# Fitting a nanobody to a helical surface

A helical surface that mixes greasy, polar and charged side chains poses a problem of matching. A binder can gain by burying hydrocarbon, but any polar group it covers loses water and needs a new partner. Here the target is a DUF465 domain-containing protein from Nitrososphaerota, and the binder is a nanobody. All structures and outcomes below are predictions, and none is an experimental measurement.

Target sequence: MSEMIIEKLLEKRDLYLNTLKHIEFQLVTEPTDEEIIEIKKTQALTIEELKKIEQEISFLTSKKSS

Starting nanobody: QVQLQESGGGLEQPGGSLRLSCATSGVIFSKYFIGWYRQAPGKQRELVATFIADRILYYADFVEGRFTISRDNAKNTVYLQMNGLRPEDTAVYYCHAFPRFMRAPRLPGYWGQGTQVTVSS

A model of the two together, with the target as the first chain:
């Protein structure tokens, strides 16, 4: 049960890490000042979601330790 | 609506070649990062190569000059030419498109269904 939940969280984490990877590509392809504002906003939201996922994984794995 | 469909996978011997194709619809090549990922059984999906418009941005270190990403605008098709194939290249290869411009958090881009590449002696 909790292994399936952790697996789903890891999949979601991988999706957000891929988003961060593409943000790096956006930043190196000469964005305008207006585009940089939107890219940074998306980056901050993605990092916030990753922190929530990491916290949930950490909580679930600490509960399973014996 | 963006759609991607891979083809061209198969069984090859070490040192052999394959050309993967990704048929695209709803993609304007100057507006999307387009690339190839691969995933071996039990492993994480990993980026192989990516470009936007006519600009190649990335090849993974494991490519070692053996693979070439390219496109044919008239056919709306992206290619991965794979030469010098090795058993460790065995994986499902996915085409991926990610919009260059995002106005709000957009979830993970667009994926094809994958094409299997198997390299065995």
């Amino acid at each position: 049960m909790s292994e399936m939940i952790i697996e789903k969280l890891l999949e979601k984490r991988d999706l957000y890490l891929n988003t961060l990877k593409h943000i790096e590509f956006q930043l190196v392809t000469e964005p305008t000042d207006e585009e940089i504002i939107e890219i940074k906003k998306t980056q901050a939201l993605t990092i916030e979601e990753l922190k929530k996922i990491e916290q949930e994984i950490s909580f679930l794995t600490s509960k399973k330790s014996s | 609506q963006v759609q991607l469909q891979e083809s061209g996978g198969g069984l090859e011997q070490p040192g052999g070649s394959l050309r993967l194709s990704c048929a695209t619809s709803g993609v304007i090549f100057s507006k999307y990062f387009i690339g190839w990922y691969r995933q071996a059984p039990g492993k994480q999906r990993e980026l192989v190569a990516t470009f936007i418009a006519d600009r190649i941005l990335y090849y993974a270190d494991f490519v070692e000059g053996r693979f070439t990403i390219s496109r044919d605008n008239a056919k709306n098709t992206v290619y991965l030419q794979m030469n010098g194939l090795r058993p460790e290249d065995t994986a499902v290869y996915y085409c991926h498109a990610f919009p260059r411009f995002m106005r709000a958090p957009r979830l993970p881009g667009y994926w094809g269904q994958g094409t299997q590449v198997t390299v065995s002696s």

Residues are numbered sequentially along each chain, with no antibody numbering scheme. Edits always concern the binder. Each design is compared with the baseline, the best design so far.

## 1. Phe98Ser and Phe101Tyr

The calculation disfavors this pair of CDR3 edits. In the baseline, Phe98 rests on target Thr19 and His22, and Phe101 on target Glu35. One edit removes a ring and the other adds a hydroxyl. The design has no reliable docked structure, and either edit could be responsible.

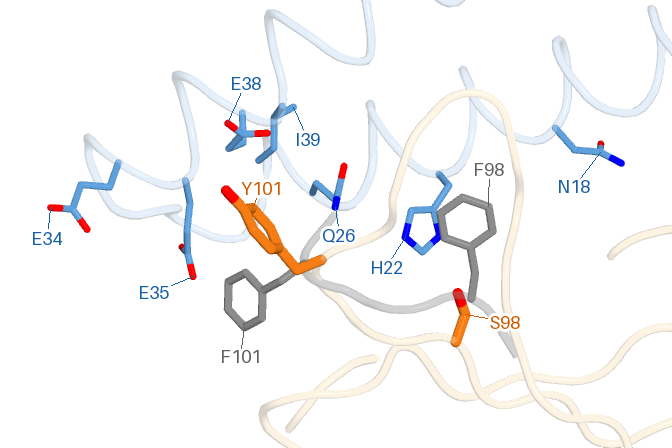
Phe98Ser and Phe101Tyr near target His22 and Glu35, with old side chains gray, new ones orange and target residues blue. Dashes in these pictures mark polar contacts in a single prediction; some don't hold up in repeat predictions, and the text doesn't count them.

## 2. Met102Lys and Pro108Leu

These CDR3 edits are favored and enter the baseline. Met102 lies against target Ile23 and Thr42, whereas Lys102 hydrogen-bonds through its backbone to target Gln26. Leu108 keeps the proline's contact with target Leu15 and also reaches Tyr16, plausibly covering more hydrophobic surface. Binder Tyr37 gains a hydrogen bond to target His22, while binder Pro105 leaves target Leu45. The credit cannot be divided between the edits.

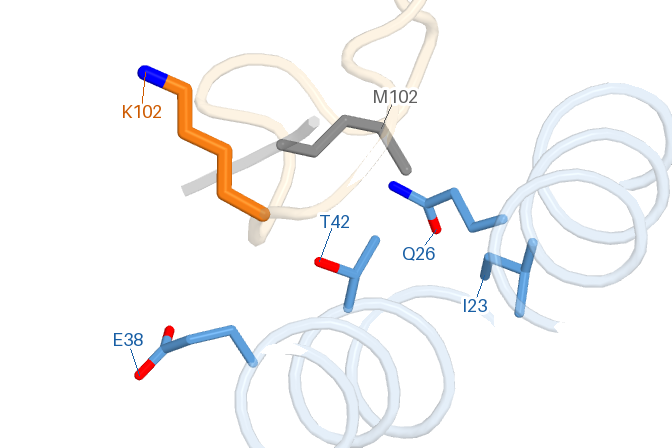
Met102Lys with target Ile23, Gln26, Glu38 and Thr42.

## 3. Phe98Leu and Leu108Val

This design is disfavored. Both edits shrink hydrophobic side chains: Phe98 covers target Thr19, His22 and Gln26, and Leu108 covers target Leu15 and Tyr16. The replacements may fill these spaces poorly, although no dependable pose emerges to show it.

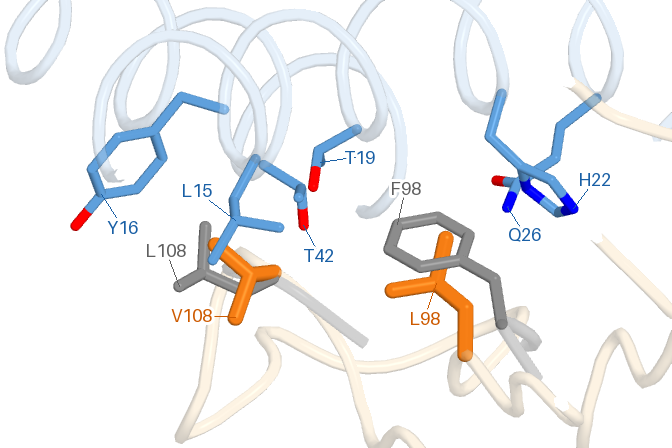
Phe98Leu and Leu108Val beside target Leu15, Tyr16, Thr19 and His22.

## 4. Phe101Tyr and Leu108Ile

The calculation strongly disfavors these edits, and the binder's placement becomes uncertain. Baseline Phe101 nestles among target Thr29, Pro31 and Glu35. An added hydroxyl may fit badly there, or isoleucine's branch near the backbone may spoil the packing of position 108 on target Leu15 and Tyr16.

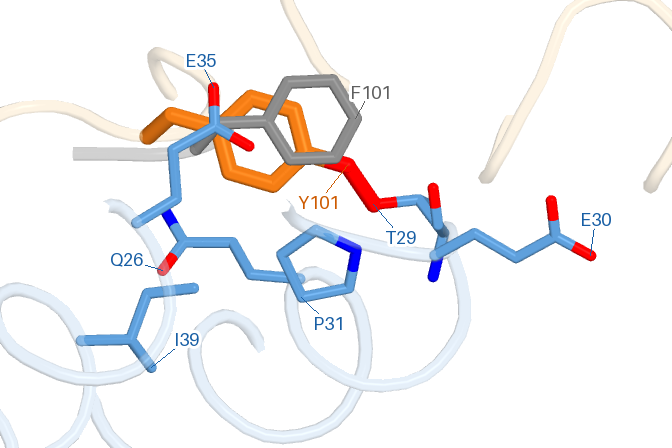
Phe101Tyr among target Thr29, Pro31 and Glu35.

## 5. Arg55Phe and Leu107Pro

This combination is strongly disfavored. Arg55 in CDR2 forms a salt bridge with target Glu30. Leu107 in CDR3 contacts target Tyr16, Thr42 and Leu45, and its backbone hydrogen-bonds to target Thr19. Phenylalanine has no charge, and proline has no backbone NH and little reach. Either loss could matter, but the model cannot place the binder with confidence.

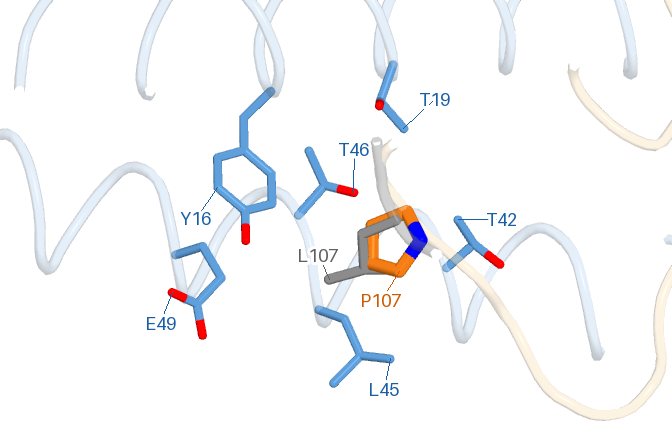
Leu107Pro near target Tyr16, Thr19, Thr42 and Leu45.

## 6. Phe101Glu

Alone, Phe101Glu is strongly disfavored, leaving no trustworthy complex. It replaces the ring lying on target Thr29, Pro31 and Glu35 with a carboxylate. Lost packing and repulsion from target Glu35 are both likely costs.

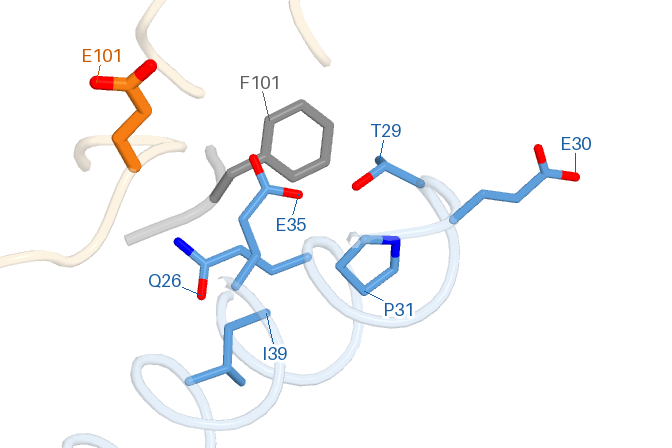
Phe101Glu near target Glu30, Pro31 and Glu35.

## 7. Leu107Asn

The calculation strongly disfavors Leu107Asn and finds no convincing pose. Asparagine is roughly leucine's shape but polar, suggesting that the patch formed by target Tyr16, Thr42 and Leu45 prefers hydrocarbon.

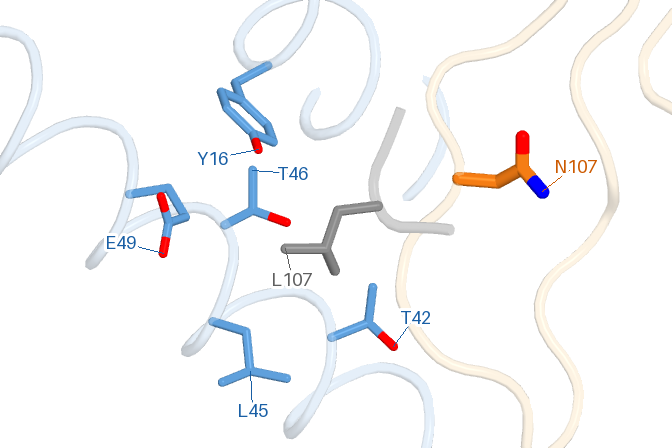
Leu107Asn facing target Tyr16, Thr42 and Leu45.

## 8. Leu107Phe

Phenylalanine at this position is disfavored. The backbone bond to target Thr19 survives, but the ring does not reproduce leucine's packing on target Tyr16, Thr42 and Leu45. Binder Arg103 and Ala104 also lose hold of target Thr42, despite gains elsewhere. Shape appears to matter along with hydrophobicity.

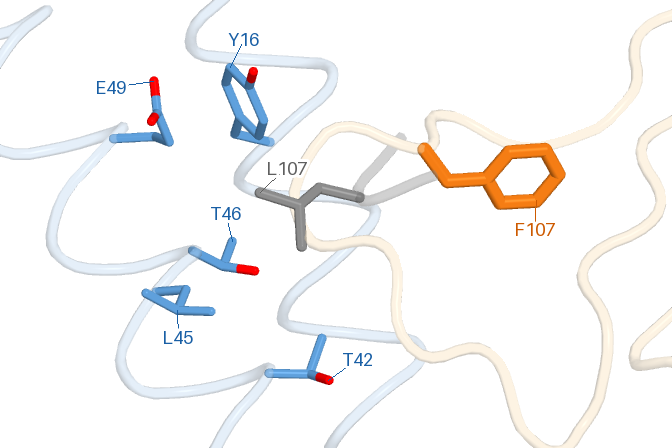
Leu107Phe beside target Tyr16, Thr42 and Leu45.

## 9. Leu57Ile and His96Arg

Together these edits are strongly disfavored. Leu57 in CDR2 leans on target Phe25 and Thr29, while His96 in CDR3 touches and hydrogen-bonds to target His22. Altered branching or a long, charged arginine could disrupt the fit, but the predicted pose is too uncertain to say which.

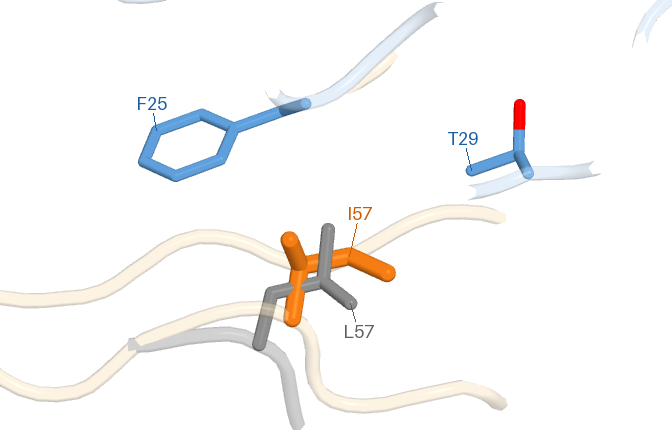
Leu57Ile next to target Phe25 and Thr29.

## 10. Phe33Gln and Ala104Pro

The calculation favors this design, which becomes the baseline. In CDR1, Phe33 contacts target Phe25, Gln26 and Thr29, whereas Gln33 packs against target His22 and hydrogen-bonds to it. In CDR3, Pro104 trades alanine's backbone bond to target Thr42 for packing on that residue. Binder Ile52 now meets target Phe25, while Leu57 loses its contacts and Arg55 its salt bridge. A polar partner for the histidine and a stiffer loop may both help.

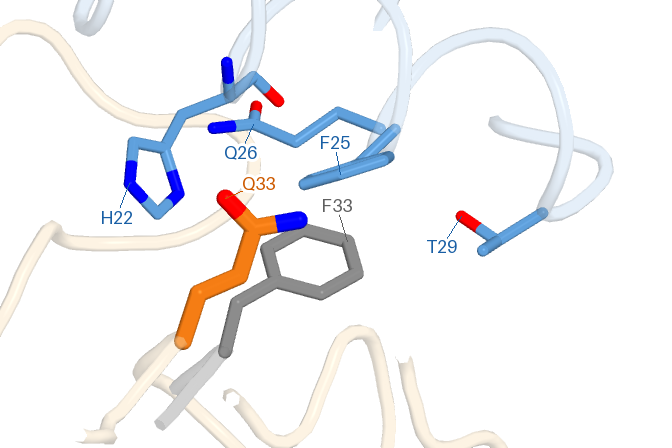
Phe33Gln with target His22, Phe25, Gln26 and Thr29.

## 11. Gln33Leu

This single edit is strongly disfavored. Leucine touches target His22 and Gln26 but cannot replace glutamine's hydrogen bond to His22. Packing alone seems insufficient here.

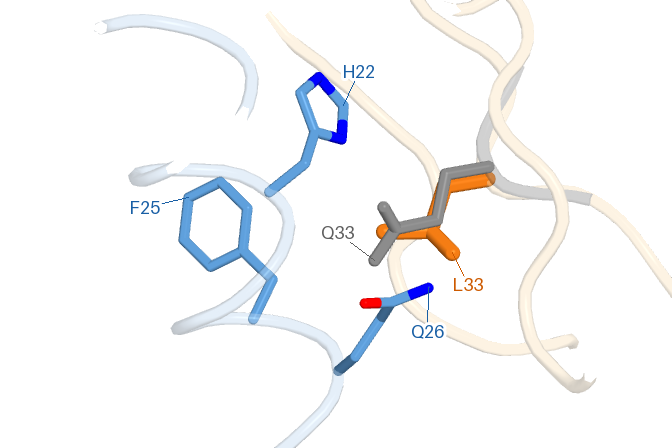
Gln33Leu beside target His22, Phe25 and Gln26.

## 12. His96Thr and Phe101His

The calculation strongly disfavors this pair. The shorter Thr96 loses the contact with target His22. His101 touches and hydrogen-bonds to target Glu35, but gives up phenylalanine's packing on target Gln26, Pro31 and Ile39 and its backbone bond to Gln26. The new bond apparently cannot offset the combined losses.

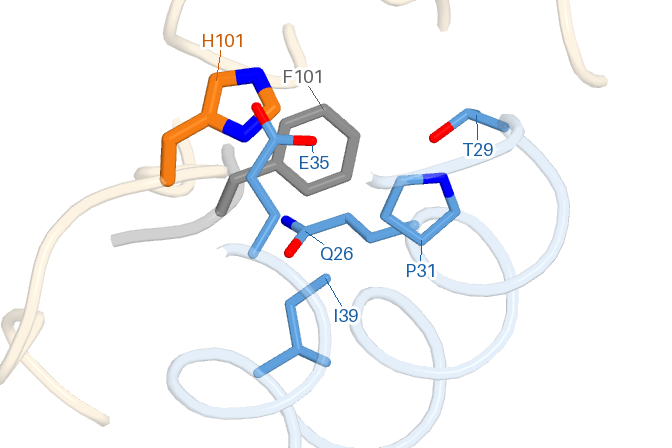
Phe101His among target Gln26, Pro31, Glu35 and Ile39.

## 13. Pro99Arg

This CDR3 edit is favored and is carried forward. Both residues hydrogen-bond to target Gln26 through the backbone, and the arginine side chain adds no contact, so local contacts do not explain the result. Removing proline may let the loop settle differently: binder Gln33 gains a bond to the backbone of target His22, and binder Ile52 reaches target Thr29, although binder Arg45 leaves target Leu15.

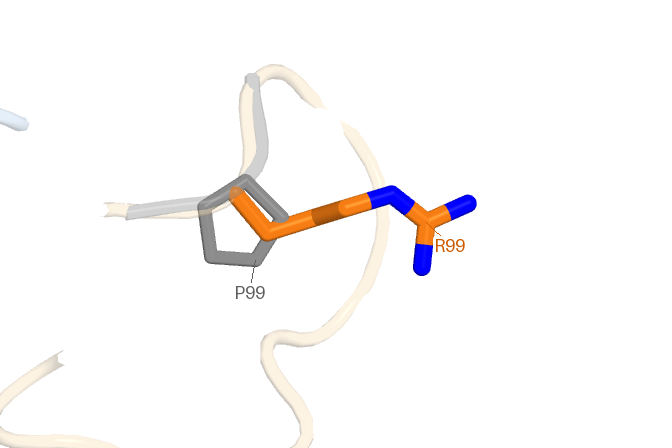
Pro99Arg, with no target residue near enough to be drawn.

## 14. Gln33Met

Methionine is disfavored by the calculation. It packs on target His22 and Gln26, where baseline glutamine now hydrogen-bonds to both. Binder Arg99 and Arg100 also lose their respective bonds to target Gln26 and Thr29. As with leucine, the missing amide is the likely cause.

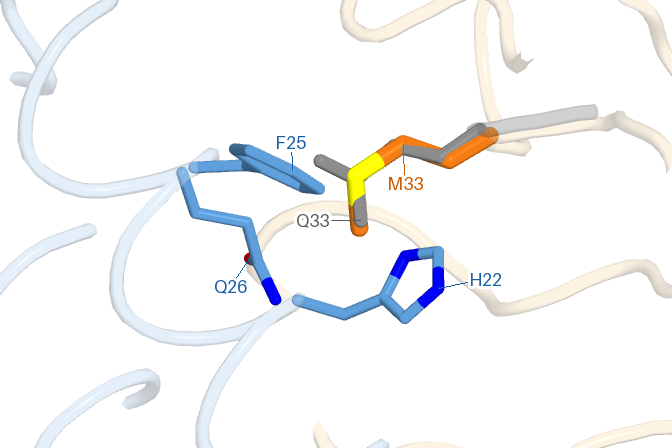
Gln33Met near target His22, Phe25 and Gln26.

## 15. Lys102Met and Pro104Ala

Restoring these starting residues is disfavored. Lysine and methionine alike only graze target Glu38 and Thr42. Ala104 loses proline's packing on Thr42, although binder Pro105 moves onto it, and the Arg99 bond to target Gln26 disappears. A change in loop shape is plausible, but neither edit is isolated.

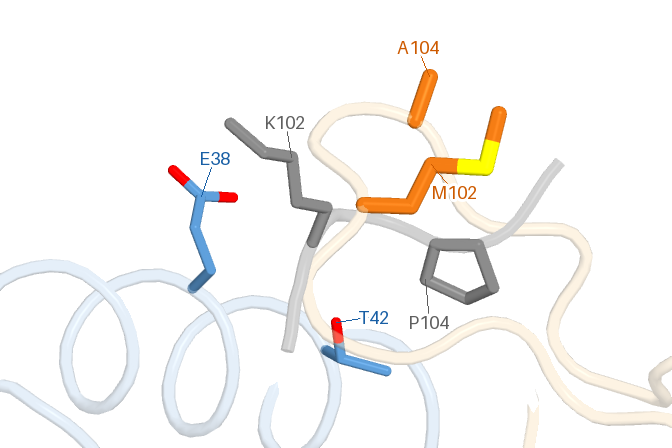
Lys102Met and Pro104Ala with target Glu38 and Thr42.

## 16. Tyr58His and Phe98Gln

This design is strongly disfavored. His58 in CDR2 still touches target Phe25, though with a smaller, more polar ring. Gln98 retains phenylalanine's contact with target His22 but loses Thr19. Both edits reduce nonpolar surface, which may explain the result.

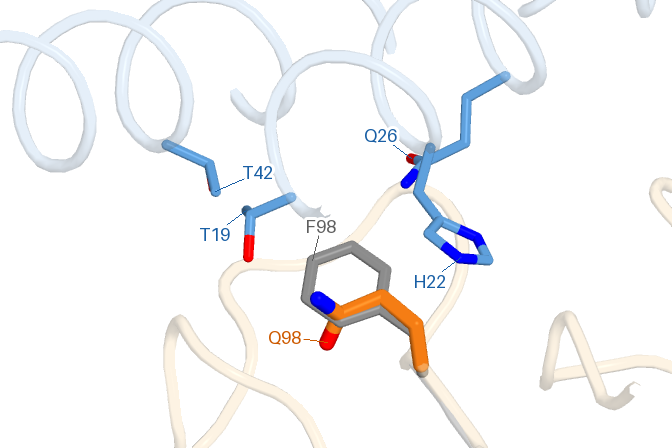
Phe98Gln beside target Thr19 and His22.

## 17. Gln33Phe and Leu108Pro

The calculation strongly disfavors these reversions. Phe33 spreads over target His22, Phe25, Gln26 and Thr29 but forfeits glutamine's hydrogen bonds. Pro108 keeps target Tyr16 and loses Leu15. Either may contribute, and the ring's broader contact does not rescue the design.

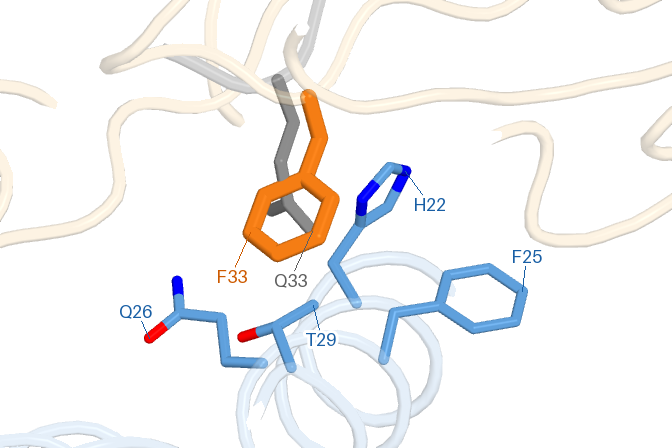
Gln33Phe against target His22, Phe25, Gln26 and Thr29.

## What this target asks of a binder

Design 13 is the best overall, carrying Phe33Gln, Pro99Arg, Met102Lys, Ala104Pro and Pro108Leu. The calculation strongly favors it over the start and models its interface with confidence.

Final nanobody: QVQLQESGGGLEQPGGSLRLSCATSGVIFSKYQIGWYRQAPGKQRELVATFIADRILYYADFVEGRFTISRDNAKNTVYLQMNGLRPEDTAVYYCHAFRRFKRPPRLLGYWGQGTQVTVSS

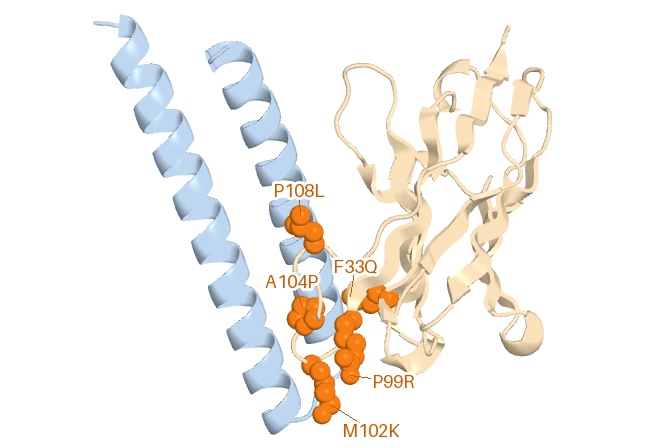
The final complex, with the target pale blue, the binder pale orange and side chains that differ from the start as orange spheres.

The predictions favor a polar partner for target His22 and Gln26, supplied by binder Gln33, with fitted hydrophobic groups nearby. Single edits support leucine at 107, against target Tyr16 and Leu45, and phenylalanine over glutamate at 101, against target Pro31, Glu35 and Ile39. They also support arginine over proline at 99, for reasons that remain unclear.

Paired edits give less certain support for Phe98 and His96 at target His22, Tyr58 at target Phe25, Pro104 at target Thr42, Leu108 at target Leu15 and Tyr16, and Lys102. In the model, framework Tyr37 and Gln44 add hydrogen bonds to target His22 and Asp14, respectively, while binder Leu47 and Ile52 help cover target Phe25.

The calculation argues against hydrophobic replacements at 33, a negative charge at 101, and a polar or bulky aromatic side chain at 107.